# An antibody Fv against a Streptomycetaceae SUKH superfamily protein

The target, a SUKH superfamily protein: MSETIEQLSRVLPSSTPGGSKDWASAARKMGIELPRDYREFVDTLGGGYIDGYLYVMEPDCPFEASDLVGFAEERAEALEYLWSSSEDKPGELADAGDRLIAFAMSDNGETAYWLAKAGQAPDEWTIMVNEARGEWWEHYDLSFGQFLLSTLTGELRCEIFSDSFPASPHTFRSFADPSWDE

The starting Fv: VH: EVQLVESGGGVVQPGRSLRLSCAASGFAVEDYDMHWVRQAPGKGPEWVAVIQKDHGRKHSADSVKGRFTISRDNSFNTLYLQMNSLGPEDTAVYYCARALPYDGDGGSRHALDFWGQGTLVTVSS VL: QSVLTQPPSVSGAPGQRVTISCTGSSSRSSSYGSIHWYQQLPGRAPKLLIFDDKKRPSGVPDRFSGSKSGTSASLAITGLQTEDEAYYYCQSLLTFIMELVFGGGTKVTVL

The site is largely acidic. A helix presents Glu74 and Glu77 alongside Arg75, Ala78 and Leu82, while strands and loops contribute Gly52, Asp107, Asn108, Glu110, Arg133 and residues between Ile160 and Thr171. Numbering is sequential along each chain; antibody residues carry VH or VL, and unlabelled residues are the target's. All structures and binding effects here are computed predictions, not experimental findings.

## The VH loops and VL CDR3

The first candidate is VH D105R, at an aspartate that only grazes Tyr49 and Gly52. Predicted binding is about the same, so the start remains the reference, the best design so far. The arginine lies near the like-charged Arg173, apparently at little net cost.

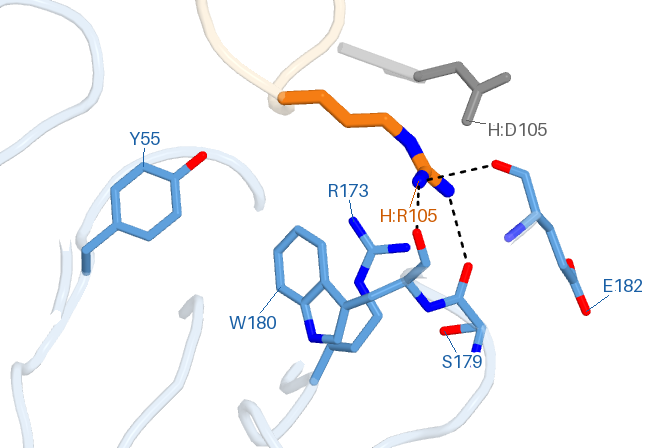
VH D105R near Arg173, with the old side chain gray, the new one orange and target residues blue. Here and below, any dashes link polar atoms that lie close in one sampled model; the description keeps to bonds found in a majority of the models.

The next candidate combines VH Q52D, VH G104R and VL I97V. VH Gln52 hydrogen-bonds to Asn108, VH Gly104 skims Asp51, Gly52 and Thr171, and VL Ile97 rests against Leu82 and Arg133, bonding to the latter through its backbone.

This is a better predicted binder and becomes the reference. VH Asp52 sits near the like-charged Glu110, and the other new residues make only faint contact. These contacts do not explain the gain, and no single swap can take the credit.

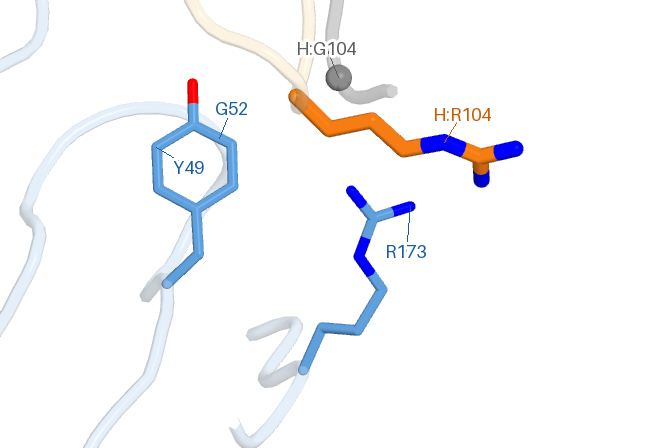
VH G104R near Tyr49, Gly52 and Arg173, with the old binder overlaid on the new pose.

## VL CDR1 and CDR3

VL S30R replaces a serine that lies against Glu64 and Ala65 and hydrogen-bonds to Glu74. It is an about equally good predicted binder, and the reference stays. The arginine forms salt bridges with Glu64 and Glu74, but the cost of ordering and desolvating a long charged side chain may cancel their benefit.

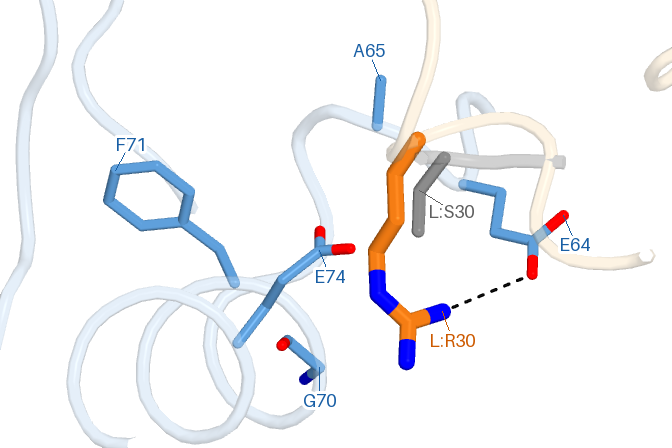
VL S30R among Glu64, Gly70 and Glu74.

VL S30N, VL V97G and VL E99P come together. The serine touches Glu64, Ala65 and Glu74, the valine brushes Leu82 and Arg133, and the glutamate forms a salt bridge with Arg133. The result is a far poorer predicted binder and is dropped. It cannot be placed reliably on the target. Proline removes a charge, and both it and glycine could reshape the loop, but the effects are inseparable here.

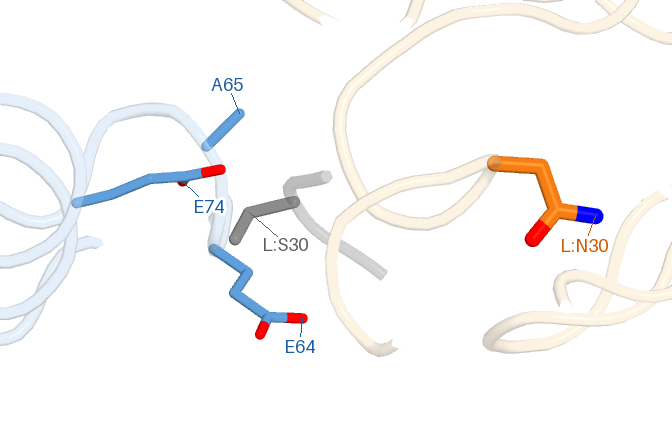
VL S30N overlaid on the earlier pose, beside Glu64, Ala65 and Glu74.

## Around Asn108 and Glu110

Another candidate joins VH R104M, VH R109Y and VL F96H. VH Arg104 grazes Gly52, VH Arg109 leans on Asn108, and VL Phe96 covers Glu77, Ala78 and Tyr81 while its backbone bonds to Arg75. Predicted binding is far poorer, and the reference holds. With no dependable structure for the complex, the damage cannot be assigned to one swap.

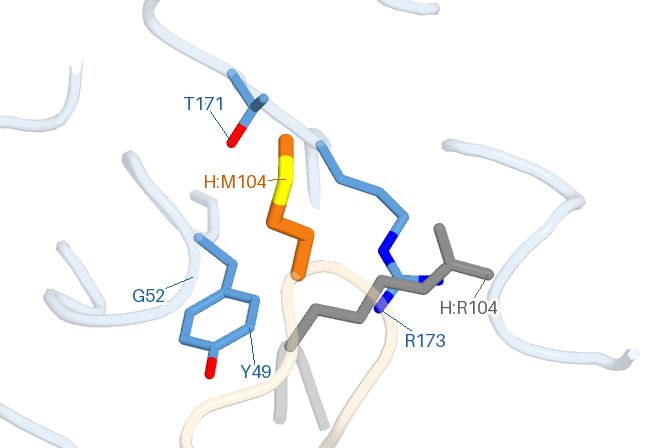
VH R104M near Gly52, Thr171 and Arg173.

Next come VH R57W, VH R104S and VH H110N. VH Arg57 pairs with Glu110, lies against Trp136 and bonds to the Ile160 backbone. VH Arg104 skims Gly52, and VH His110 bonds to the Asp107 backbone. The combination is a far poorer predicted binder and is discarded. Its placement is uncertain; losing positive charge against an acidic surface is one possible cause.

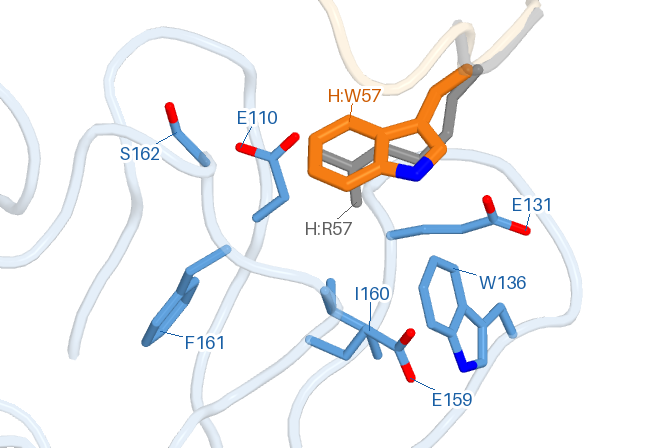
VH R57W overlaid on the earlier pose, near Glu110, Trp136 and Ile160.

VL M98R changes a methionine resting against Asn108 and Gly109. The candidate is a better predicted binder and takes over as the reference. Arginine keeps the Asn108 contact, meets Ala132 and forms a salt bridge with Glu110. Its hydrocarbon stem probably does methionine's packing job while its tip answers the target's charge. Elsewhere, VH Arg104 settles against Thr171.

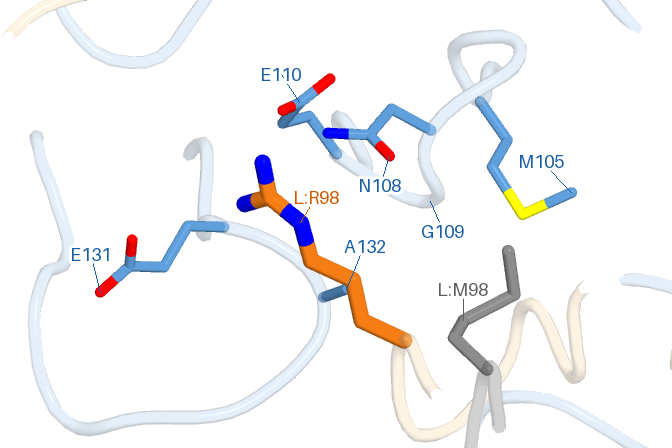
VL M98R with Asn108, Glu110, Glu131 and Ala132.

## The helix face

VL F96A removes a ring that now lies across Glu74, Arg75 and Ala78, at a residue whose backbone bonds to Arg75. This gives a far poorer predicted binder, so phenylalanine stays. Alanine scarcely reaches the helix, and VH His110 and VL Leu93 lose contacts with Asn108. The ring's bulk likely steadies the neighbouring interface too.

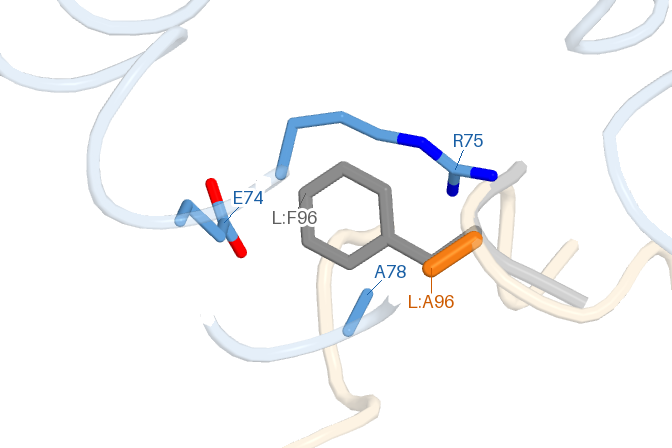
VL F96A facing Glu74, Arg75 and Ala78.

## VH CDR3 and the Gly52 loop

VH D105L replaces an aspartate in glancing contact with Tyr49, Gly52 and Thr171. It is a far poorer predicted binder and is set aside. No reliable placement emerges, and the old contacts do not explain why. Since arginine is tolerated here in the starting design, the loop may need a polar side chain more than a particular charge.

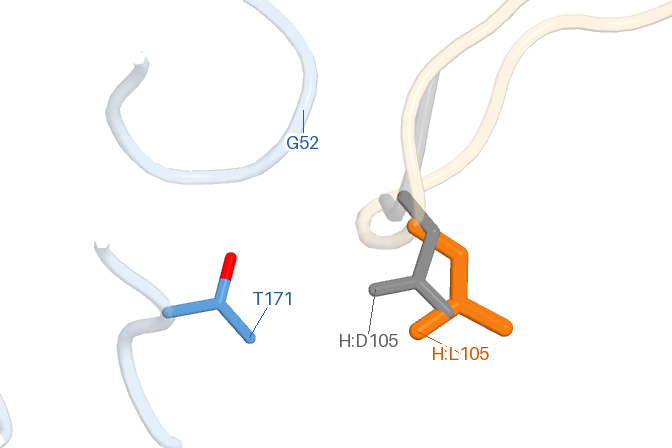
VH D105L near Gly52 and Thr171.

In VH Y102K, the outgoing tyrosine hydrogen-bonds to the Asp51 backbone and rests on Ser164. Predicted binding is poorer, and the swap is not kept. Lysine bonds to the Gly52 backbone and pairs with Asp107, but VH Lys53 and VH Asp54 lose hydrogen bonds to Ser164 and Asp163, respectively. New salt bridges apparently cannot replace the ring's fit between target loops.

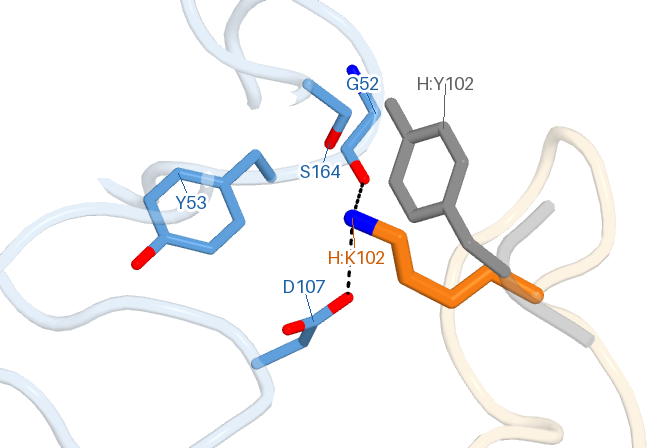
VH Y102K near Gly52, Asp107 and Ser164, with the old binder overlaid on the new pose.

VH R104G restores the starting glycine. In this reference, the arginine lies along Ala167, Pro169 and Thr171, bonds to the Pro169 backbone, and uses its own backbone to bond with Gly52 and Thr171. The reversion is a poorer predicted binder, so arginine remains. Glycine only brushes Tyr49 and Gly52. Isolated in this way, the arginine appears useful for its reach and packing, since it has no salt bridge.

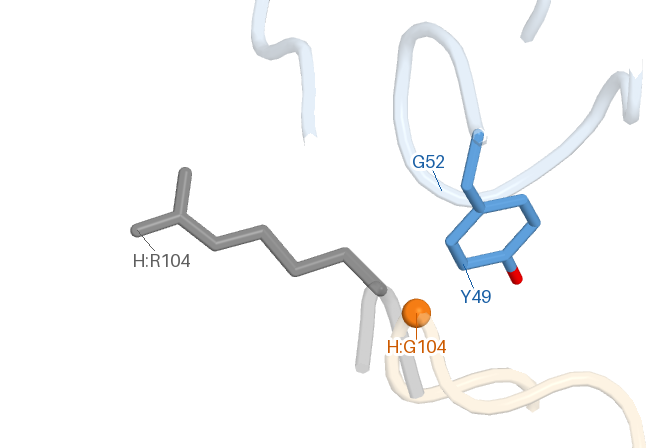
VH R104G near Tyr49 and Gly52, with the old binder overlaid on the new pose.

## The Arg133 and Ser162 loops

VL E99R reverses the charge of the glutamate paired with Arg133. A far poorer predicted binder results, and the reference stands. The new arginine finds no lasting target contact, probably because attraction to Arg133 has turned into repulsion.

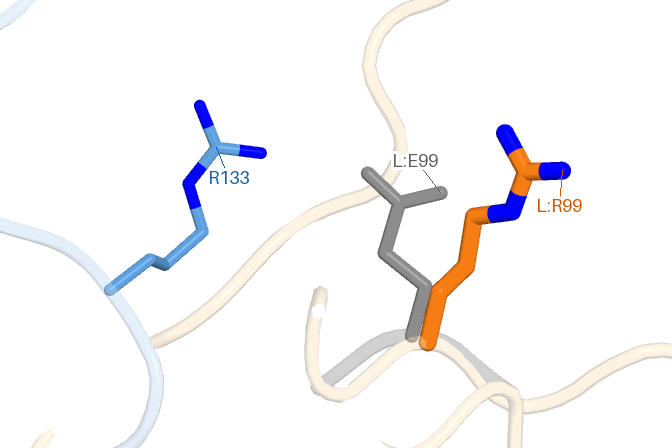
VL E99R beside Arg133.

VH Y102E exchanges the tyrosine spanning the Asp51 backbone and Ser164 for an acid. This candidate is a poorer predicted binder and is dropped. Glutamate hydrogen-bonds to Ser162 and Ser164, while VH Asp54 and VH Lys53 lose their bonds to those serines. As neither charge helps, tyrosine's shape and hydroxyl seem to be what matters.

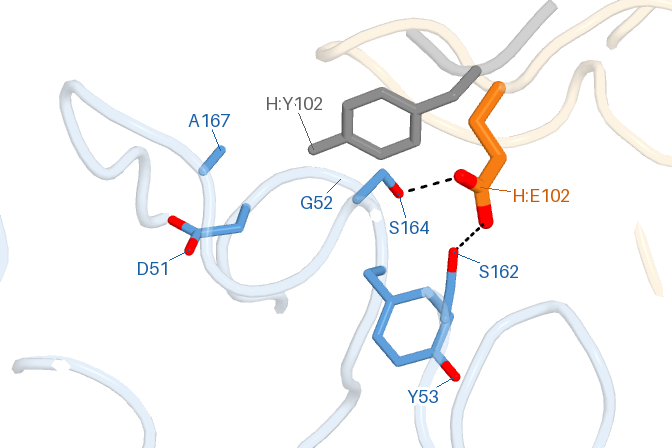
VH Y102E with Asp51, Ser162 and Ser164.

VH D54G, VH G106S and VH R109L are made together. The aspartate touches and hydrogen-bonds to Ser162 and Asp163, despite sharing the latter's charge; the glycine skims Tyr49 and Gly52; the arginine lies against Asn108. The candidate is a far poorer predicted binder and is not retained. Its position on the target is unresolved, and either lost polar contacts or altered loop shape could be responsible.

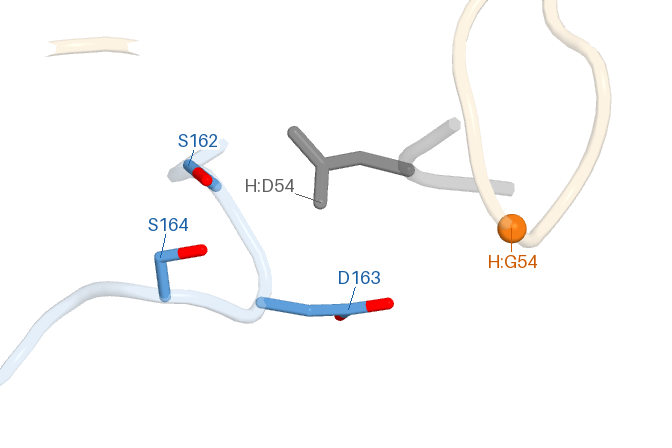
VH D54G overlaid on the earlier pose, beside Ser162, Asp163 and Ser164.

## Asn108 and the helix

VH D52E lengthens an aspartate that currently has no stable target contact. It yields a better predicted binder, which becomes the reference. Glutamate hydrogen-bonds to Asn108, as the starting glutamine does, so extra reach may outweigh its closeness to Glu110. Salt bridges also appear from VH Arg109 to Asp107 and from VL Arg28 to Glu73.

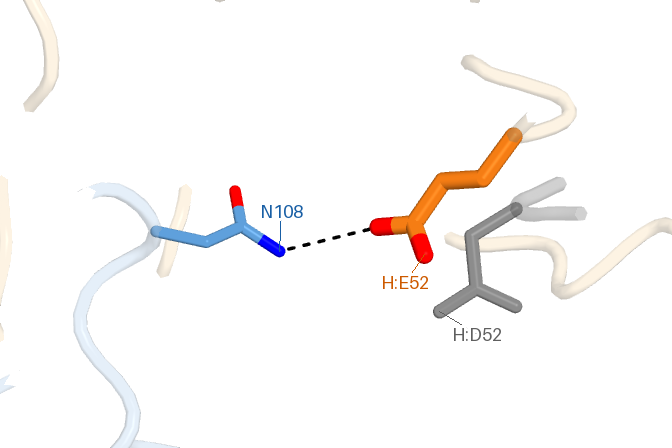
VH D52E beside Asn108.

VL F96L puts a branched side chain in place of the ring, now seated on Ala78 and Leu82. Predicted binding is poorer, and phenylalanine is kept. Leucine rests against Arg75 and Ala78, while VL Arg98 loses a salt bridge with Glu131. Taken with alanine, this suggests that hydrophobic bulk helps and that a broad ring fits best.

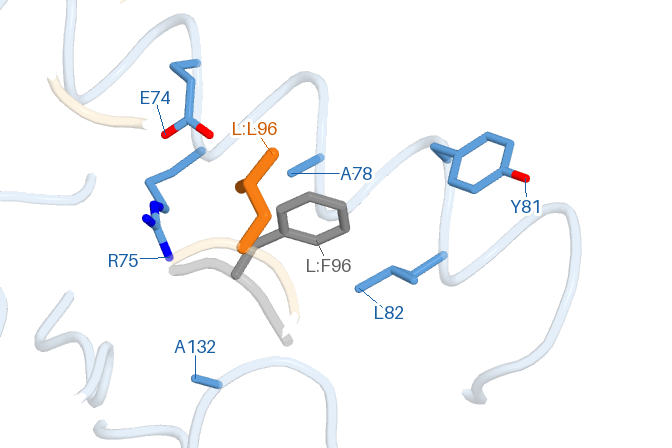
VL F96L facing Arg75, Ala78 and Leu82.

## The whole interface

The best design overall carries VH Q52E, VH G104R, VL I97V and VL M98R. It is a far better predicted binder than the start, with a confidently modelled interface.

Its sequence: VH: EVQLVESGGGVVQPGRSLRLSCAASGFAVEDYDMHWVRQAPGKGPEWVAVIEKDHGRKHSADSVKGRFTISRDNSFNTLYLQMNSLGPEDTAVYYCARALPYDRDGGSRHALDFWGQGTLVTVSS VL: QSVLTQPPSVSGAPGQRVTISCTGSSSRSSSYGSIHWYQQLPGRAPKLLIFDDKKRPSGVPDRFSGSKSGTSASLAITGLQTEDEAYYYCQSLLTFVRELVFGGGTKVTVL

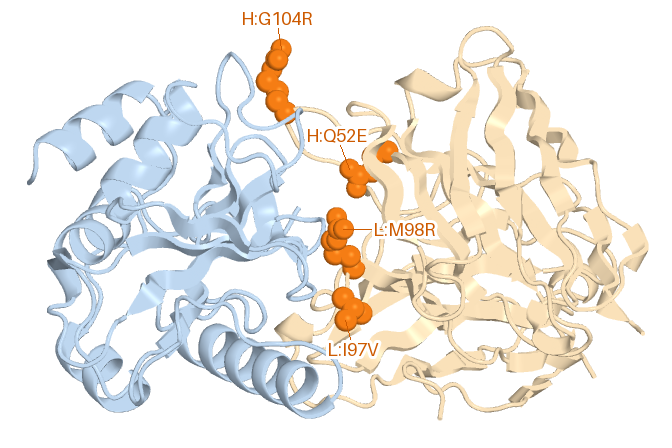
The final complex, with the target pale blue, the binder pale orange and side chains that differ from the start as orange spheres.

The predictions favor a large hydrophobic ring at VL 96 against the helix, arginine at VL 98 facing Glu110 and Glu131, and an acid at VL 99 for Arg133. In VH, they favor glutamate at 52 to reach Asn108, tyrosine at 102 between Asp51 and Ser164, and arginine at 104 along Pro169 and Thr171. VH Asp54, VH Arg57, VH Arg109 and VH His110 supply polar contacts that look worth preserving, though they are changed only in combinations.

The predictions disfavor shrinking VL Phe96 or VH Arg104, placing a charge at VH 102, using leucine at VH 105, and reversing the charge at VL 99. Even on this acidic surface, an extra salt bridge need not improve predicted binding; charge seems to help where it has a local partner and preserves the surrounding fit.